Mutating a nanobody against a thioredoxin family protein

The target was a thioredoxin family protein from Thermoleophilia bacterium.

Target sequence: MTSLAPTHTSAPTHTSTETRTATPLLLLFGSKTSGQARRLDGFVAHVVQRRHNHGTFRYRIVDIEDRPDLFDRFHVTDVPTLLVIDDGRVQGRLVGFHQPKAVEELLTPWLH

Starting nanobody, numbered sequentially along the chain: QVQLQESGGGLVQAGGSLRLSCAASGTLFNVDYTGWYRQAPGKERELVASITSSGYAYYADSVKGRFTISRDNAKNTVYLQMNSLKPEDTAVYYCAVLRRLSGDIFLTKRYWGQGTQVTVSS

Predicted starting complex, target first:
Amino acid sequence: MTSLAPTHTSAPTHTSTETRTATPLLLLFGSKTSGQARRLDGFVAHVVQRRHNHGTFRYRIVDIEDRPDLFDRFHVTDVPTLLVIDDGRVQGRLVGFHQPKAVEELLTPWLH
Amino acid sequence: QVQLQESGGGLVQAGGSLRLSCAASGTLFNVDYTGWYRQAPGKERELVASITSSGYAYYADSVKGRFTISRDNAKNTVYLQMNSLKPEDTAVYYCAVLRRLSGDIFLTKRYWGQGTQVTVSS
């Protein structure tokens, strides 16, 4: 699968197939040698904890040595990169190292 | 089910070359990538090079410019050309494939070959 499905923004229609697993996926692309990736991971944890959103995302760290296919699939060329995937589509992308405010801004549409 | 067999290892002097082959039996359908890993005595297994189904290749920094990964889909075979070999390249080399088990991109299974020894003498 090389691309994400197109979007349908009609409100009630995501009932049929998937469903129960519609939790947004939050991917932090990194490497074992990236201190910036480790720091960004900490910022994600901080933003999620401060906003009491521990269950809002299905959070995964994607390491280039373990899953180079996902770097290819999502066209990630820089470490770190943070992606939000919702409803099968990339909904947000933060390339490079950023402070917690930028992380919070990225995640805000899903935070309570 | 996927079975993998490595070949092409052996003893070579520093500066020499070897070509490893990884032949797969069974279908490579739903395989996300094929990779070469190595494990030296007392060390953890590490990725050396990988190639995705789209042809995207990744190399560990320690082998960039010296090793080349390629695939021949007609033969279900992935190759690792190793040039300018150094004693530090001495390890058991393993081929692995990553297969997706479902629509969840994180539900995967990695299949390993049995390994082939590469020994680089100084």
């Amino acid at each position: 699968m090389t691309s994400l499905a197109p979007t349908h923004t009609s409100a009630p229609t995501h009932t049929s197939t998937e469903t129960r697993t519609a939790t947004p996926l939050l991917l932090l692309f990194g490497s074992k040698t990236s201190g910036q990736a480790r720091r960004l991971d900490g910022f994600v944890a901080h933003v999620v904890q401060r906003r009491h959103n521990h269950g809002t995302f299905r959070y995964r760290i994607v390491d280039i040595e373990d899953r180079p296919d996902l770097f290819d699939r999502f066209h990630v060329t820089d470490v770190p990169t943070l992606l939000v995937i919702d409803d099968g589509r990339v909904q947000g992308r933060l390339v490079g190292f950023h402070q917690p405010k930028a992380v919070e801004e990225l995640l805000t549409p899903w935070l309570h | 089910q996927v079975q993998l067999q490595e070949s092409g290892g052996g003893l070579v002097q520093a500066g020499g070359s070897l070509r490893l082959s990884c032949a797969a039996s069974g279908t490579l359908f739903n395989v996300d990538y094929t990779g070469w890993y190595r494990q030296a005595p007392g060390k953890e297994r590490e990725l050396v090079a990988s190639i995705t189904s789209s042809g995207y290749a990744y190399y560990a920094d320690s082998v960039k410019g010296r090793f080349t990964i390629s695939r021949d889909n007609a033969k279900n075979t992935v190759y690792l050309q190793m040039n300018s070999l150094k004693p530090e390249d001495t390890a058991v080399y393993y081929c692995a494939v990553l297969r997706r088990l479902s629509g969840d991109i994180f539900l995967t299974k990695r299949y390993w070959g049995q390994g082939t020894q590469v020994t680089v003498s100084s």

Every verdict on binding here came from a prediction, with structures and outcomes alike computed rather than measured.

1. The first candidate changed D to N at position 32, in the binder's CDR1. The aspartate had formed a salt bridge with target R67 while resting against the similarly charged D69. Predicted affinity was far lower, and the starting design remained the running best. The mutant could not be placed reliably on the target, so it was unclear whether the salt bridge had anything to do with the drop.

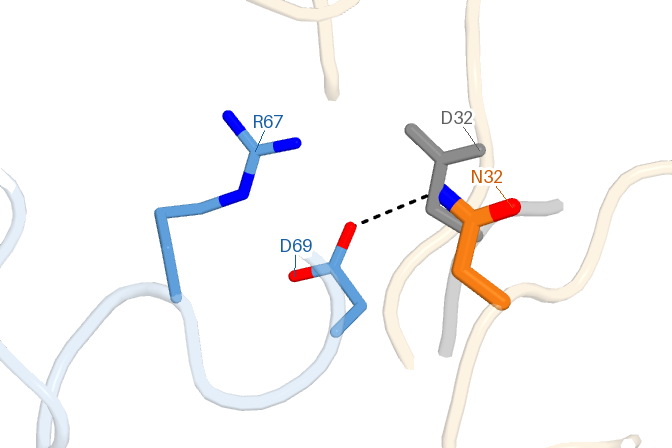
D to N at position 32 near target R67 and D69, with the old side chain gray, the new one orange and target residues blue. Throughout, dashed lines are the polar contacts of just the one model drawn; the text follows the consensus of the predictions, so the two can differ.

2. In CDR3, R to Y at position 100 replaced a positive charge that sat near another, target R73. The mutation was predicted to be neutral and was not kept. The tyrosine hydrogen-bonded to target D69, while binder D32 lost its salt bridge to R67 and its contact with D69. These changes may have cancelled out, or each may have mattered little.

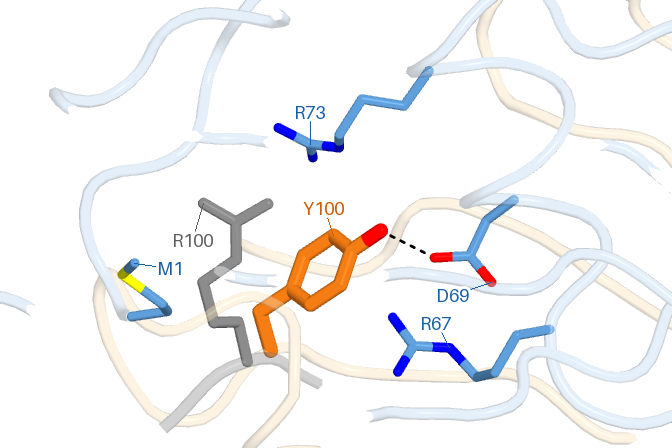
R to Y at position 100, with target R67, D69 and R73.

3. Next came Y to F at position 58, removing the hydroxyl from a CDR2 ring that lay against target I64. This was predicted to be deleterious. The phenylalanine still touched I64 and also reached target F71 and T77 as the binder shifted. The hydroxyl may have helped hold an orientation that was worth more than the added packing.

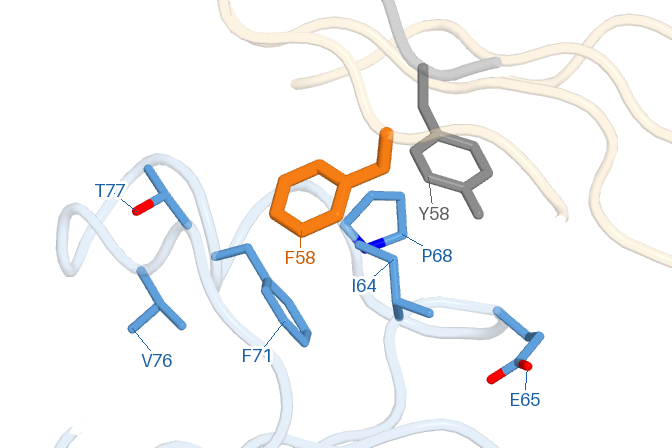
Y to F at position 58, with target residues including I64, F71 and T77.

4. This candidate combined Y to I at position 58, D to S at position 104 and R to L at position 110. Binder Y58 had touched target I64, while in CDR3, D104 had formed a salt bridge with target R58 and R110 had hydrogen-bonded to the D66 backbone. Predicted affinity was much lower. No dependable model of the complex emerged, and the loss could not be assigned to any one mutation.

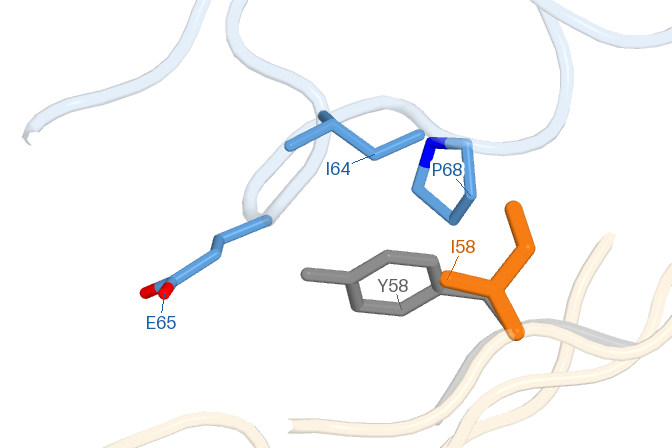
Y to I at position 58, overlaid on the earlier pose beside target I64, E65 and P68.

5. Lysines entered through Y to K at position 56, in CDR2, and R to K at position 110. The tyrosine had leaned on target D72, and the arginine had bonded to the D66 backbone. Predicted affinity was higher, making this the running best. K56 stayed against D72, and K110 had no lasting target contact. Binder Y33 gained contact with target D66, while Y58 reached P68 and hydrogen-bonded to the D72 backbone. Lysine plausibly suited the acidic surface around D72, though neither mutation was tested alone.

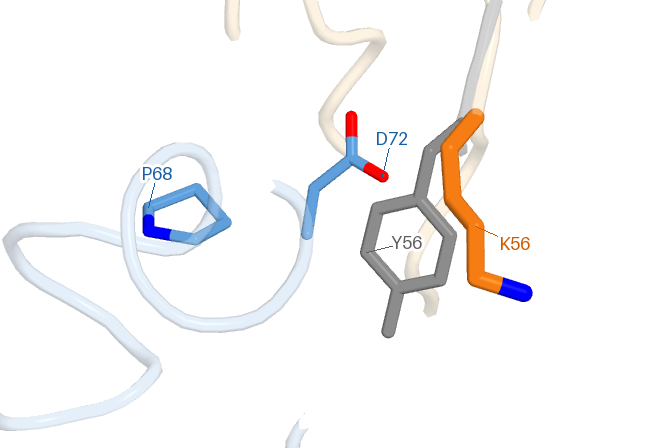
Y to K at position 56, with target P68 and D72.

6. Y to G at position 33, in CDR1, was paired with S to K at position 54, in CDR2. The tyrosine had covered target D66, P68 and D69 and hydrogen-bonded to the D66 backbone; the serine had hydrogen-bonded to D72. The pair was predicted to be strongly deleterious. The binder's placement became uncertain, perhaps because glycine left a gap, lysine crowded a small site, or both.

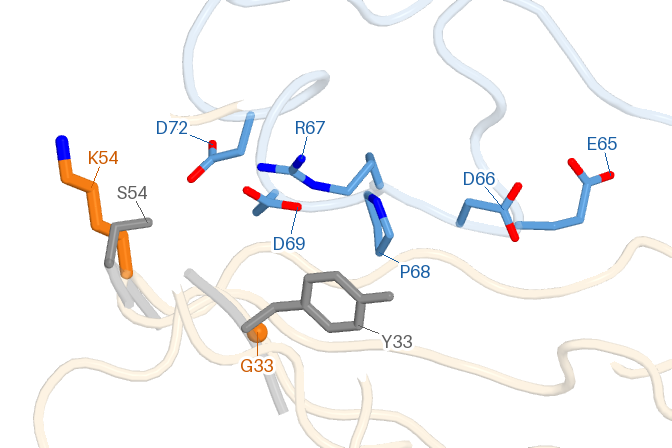
Y to G at position 33 and S to K at position 54, with target E65 through D69 and D72.

7. Each binding loop received a mutation: Y to L at position 33, K to R at position 56 and L to F at position 98. Y33 had bonded to target D66 and touched P68 and D69, K56 had met D72, and L98 had rested on R67. Predicted affinity fell far below that of the running best. R56 made a salt bridge with D72 and F98 stayed on R67, but L33 no longer reached D66. Binder D32 lost its salt bridge and Y58 its hydrogen bond. The new charge pair apparently could not offset the other changes.

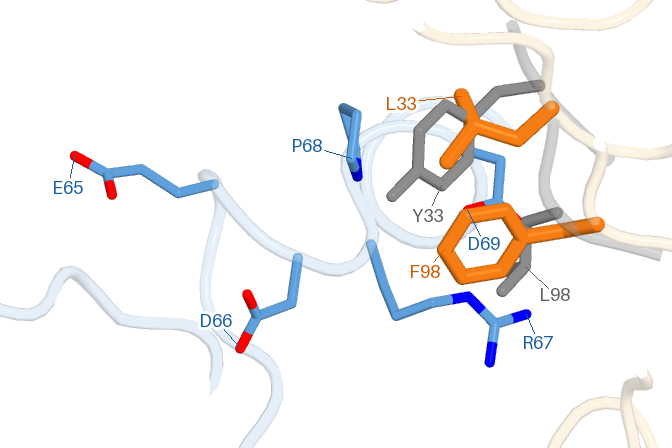
Y to L at position 33 and L to F at position 98, with target E65 through D69.

8. Y to G at position 33 returned, now with S to D at position 54. The original residues had hydrogen-bonded to the target's D66 backbone and to D72, respectively. Predicted affinity was far lower, and the modelled binder found no convincing position. Aspartate may have been repelled by D72, although the missing ring, shared with candidate 6, could have explained both results.

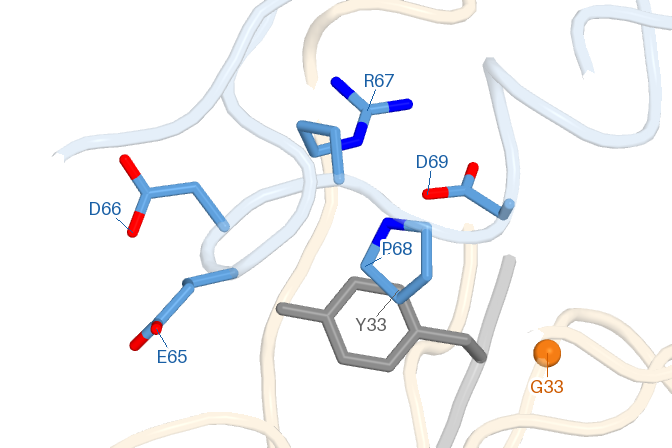
Y to G at position 33, with target E65 through D69.

9. CDR3 took I to W at position 105 and T to W at position 108. I105 had nestled against target L70 and hydrogen-bonded through its backbone to R67, which T108 only grazed. The combination was predicted to be highly deleterious. There was no trustworthy pose to inspect, but the tryptophans may have been too bulky for the loop to sit as before.

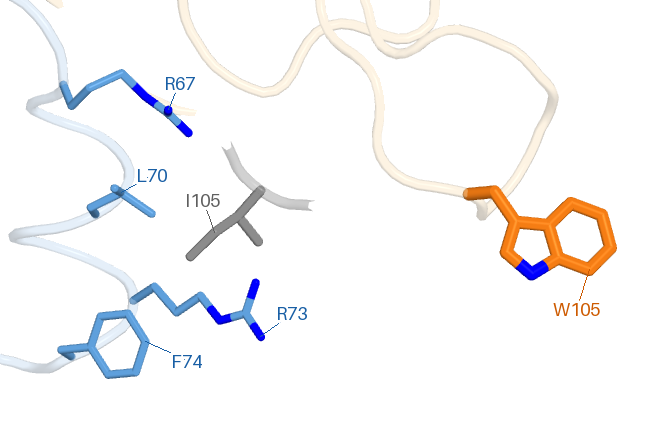
I to W at position 105, overlaid on the earlier pose beside target R67, L70, R73 and F74.

10. R to Q at position 99 removed a charge from a CDR3 residue with no persistent target contact. It was predicted to be beneficial and joined the running best. The glutamine made no persistent contact either, so the interface offered no explanation. An effect on the loop's shape or overall charge was possible.

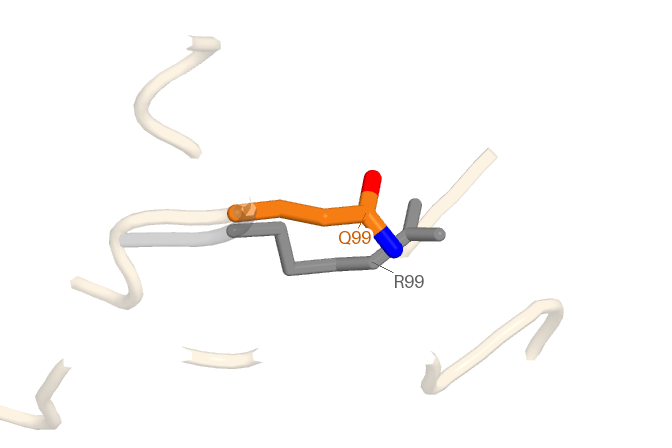
R to Q at position 99, with no target residue near enough to draw.

11. D to L at position 32 came with G to S at position 103 and K to R at position 109. D32 had paired with target R67 while lying against D69; the other residues, both in CDR3, had no regular target partner. Predicted affinity was higher, and all three mutations were carried forward. L32 touched D69, while S103 and R109 remained unengaged. Binder F106 gained contact with target L25, whereas Y58 lost its packing against D72 and I105 against F74. Leucine may have offered packing without charge repulsion. Removing the charge had not been enough with asparagine, however, and the other mutations could have contributed.

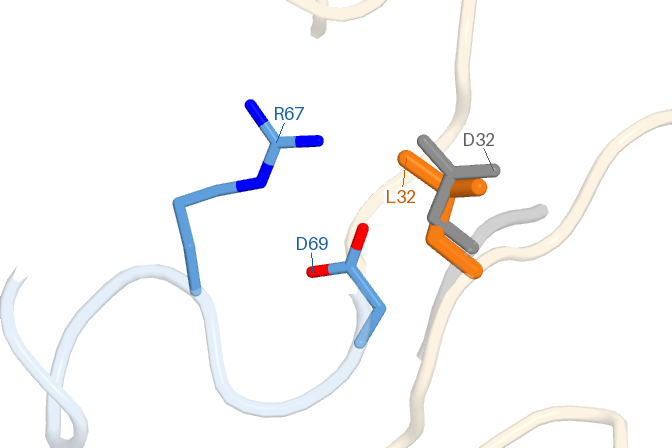
D to L at position 32, with target R67 and D69.

12. The next candidate carried S to F at position 54 and I to V at position 105. The serine had bonded to target D72, and the isoleucine had touched L70 while its backbone bonded to R67. Predicted affinity was much lower, with no well-defined complex. Phenylalanine could not supply the serine's side-chain hydrogen bond, and valine offered less nonpolar surface; either might have been responsible.

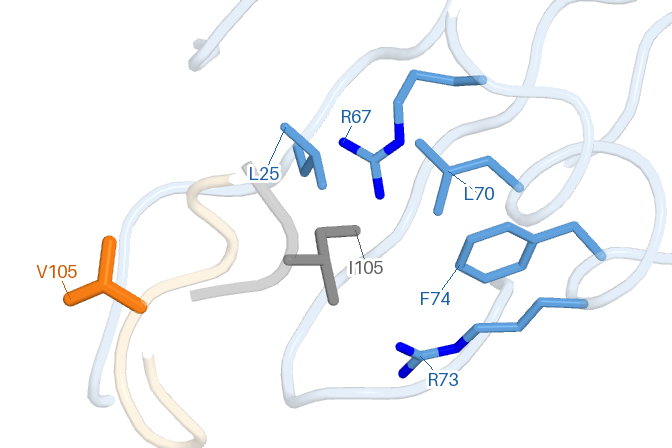
I to V at position 105, overlaid on the earlier pose beside target L25, R67, L70, R73 and F74.

13. A to L at position 57, in CDR2, and L to D at position 107, in CDR3, altered residues that did not consistently touch the target. Together they were predicted to be beneficial, and the candidate became the running best. Neither new residue engaged the target, but the backbone of binder framework residue L47 gained a hydrogen bond to target E65, and I105 regained F74. Meanwhile, binder E46 approached the like-charged E65, Y33 stopped packing against D66, and Y58 left P68. The benefit was probably indirect, through how the binder sat.

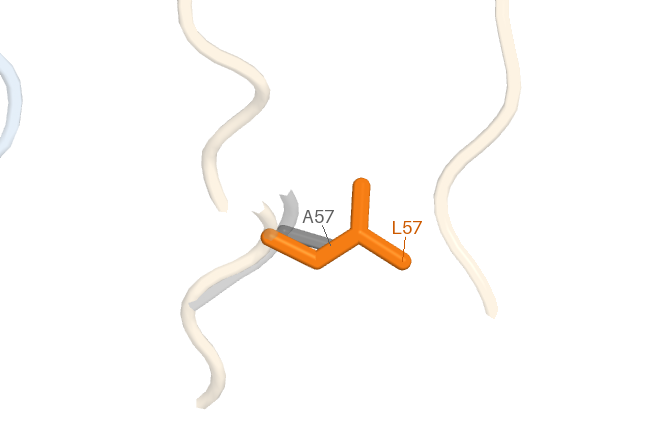
A to L at position 57, with the old binder overlaid on the new pose and no target residue near enough to draw.

14. Y to F at position 33 removed just the hydroxyl from the residue that bonded to the target's D66 backbone and lay over P68 and D69. Predicted affinity was lower. The ring kept its packing, but the D66 bond disappeared, as did the bond between binder L47 and target E65. This isolated mutation gave the clearest sign that the hydroxyl itself contributed.

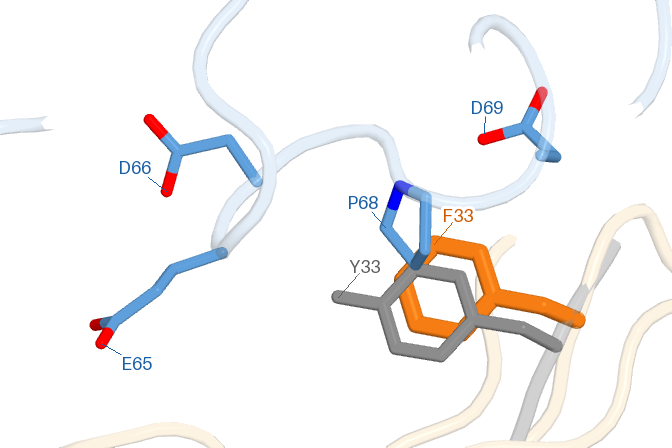
Y to F at position 33, with target E65, D66, P68 and D69.

15. T to D at position 52, in CDR2, accompanied R to Y at position 100. T52 had touched target D69 and hydrogen-bonded to D72, while R100 had been near R73. The pair was predicted to be strongly deleterious. D52 put a negative charge beside D72, which lost its bonds to binder positions 52 and 54. Y100 only brushed R67 and R73, and binder I105 lost L70. Since Y100 had been neutral in an earlier background, repulsion at position 52 was the likelier cause.

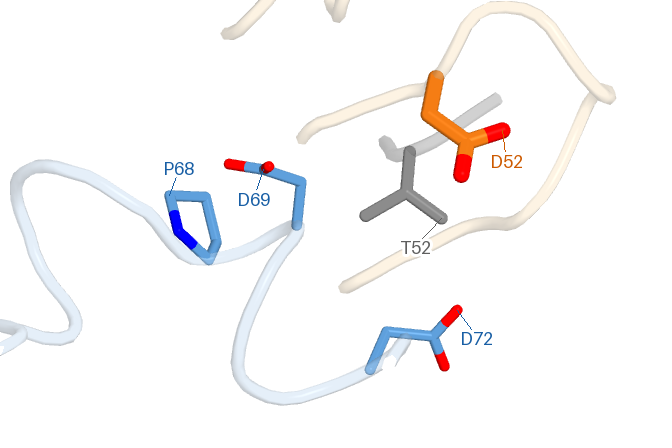
T to D at position 52, with target P68, D69 and D72.

16. This candidate joined Y to V at position 33, L to W at position 98 and I to W at position 105. Y33 had bonded to the target's D66 backbone, L98 had touched R67, and I105 had lain against L70 and F74. Predicted affinity was far lower. V33 lost the D66 bond, although W98 made one of its own, and W105 kept L70 but traded F74 for R73. The large rings seemingly could not replace the original fit, though their separate effects were unresolved.

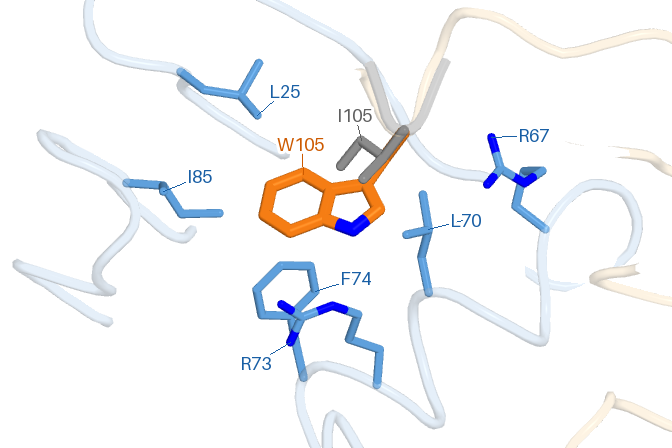
I to W at position 105, with target residues including R67, L70, R73 and F74.

17. L to D at position 32 restored the starting residue, alongside F to L at position 106 in CDR3. L32 had touched target D69, and F106 had spanned strand residues L27, R60 and V62 and helix residue L70. The combination was predicted to be deleterious. D32 sat against the like-charged D69 without recovering its salt bridge, L106 reached only L25 and R60, and binder L47 lost its bond to E65. Repulsion and reduced packing may both have played a part.

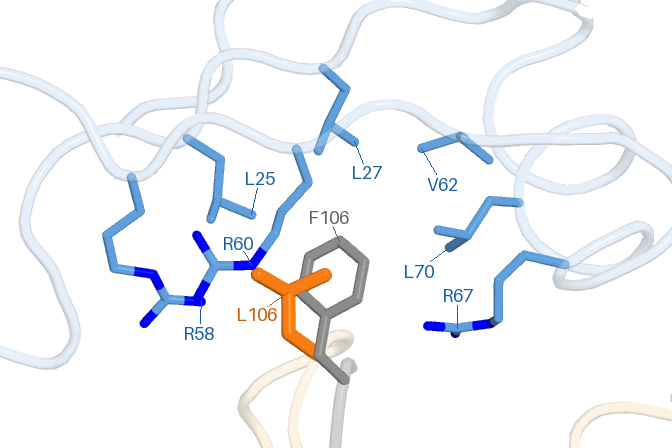
F to L at position 106, with target residues including L25, L27, R60, V62 and L70.

18. S to R at position 54 was combined with I to T at position 105. S54 had bonded to target D72, and I105 had covered L70 and F74 while its backbone bonded to R67. Predicted affinity was much lower, and the binding geometry was unresolved. Arginine may have been too long despite its complementary charge, or threonine too polar for the hydrophobic patch.

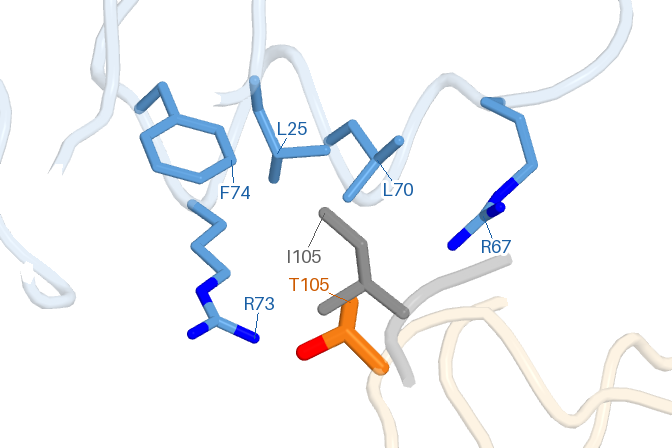
I to T at position 105, overlaid on the earlier pose beside target L25, R67, L70, R73 and F74.

The best design overall was candidate 13, whose predicted affinity was far higher than the starting nanobody's and whose interface was modelled with confidence. It had accumulated L32, K56, L57, Q99, S103, D107, R109 and K110.

Final sequence: QVQLQESGGGLVQAGGSLRLSCAASGTLFNVLYTGWYRQAPGKERELVASITSSGKLYYADSVKGRFTISRDNAKNTVYLQMNSLKPEDTAVYYCAVLQRLSSDIFDTRKYWGQGTQVTVSS

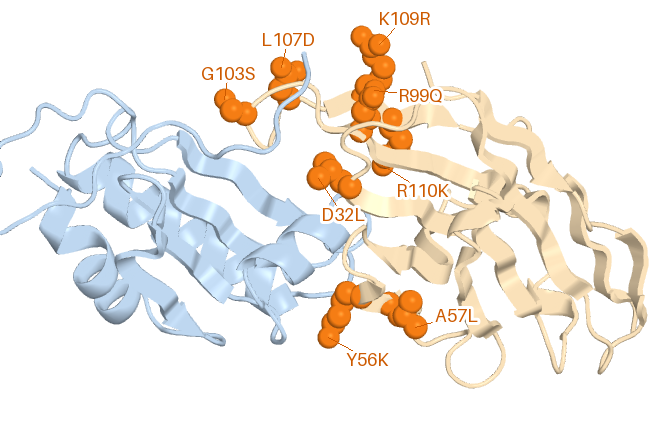
The whole final complex, with the target pale blue, the binder pale orange and side chains that differ from the start as orange spheres.

Overall, the predictions favored a binder that met the target's acidic stretch from E65 to D72 with well-placed hydrogen bonds. Tyrosine at binder position 33 bonded to the D66 backbone and covered P68 and D69, while the small hydroxyl residues T52 and S54 bonded to D72. Framework Y37 and L47 held E65. Tyrosine was preferred at position 58, against target I64, and leucine at 32 and lysine at 56 were favored as parts of combinations.

In CDR3, the predictions favored isoleucine at 105 against target L70 and F74, and phenylalanine at 106 across L27, R60, V62 and L70. Binder L98 rested on target R67, and D104 paired with target R58.

The predictions argued against removing the hydroxyl at 33 or 58, placing asparagine at 32, or putting an acidic residue beside target D72. Every candidate that replaced S54 or I105 also had far lower predicted affinity, though always with other mutations present. The favored route was to keep these central contacts and vary the residues around them.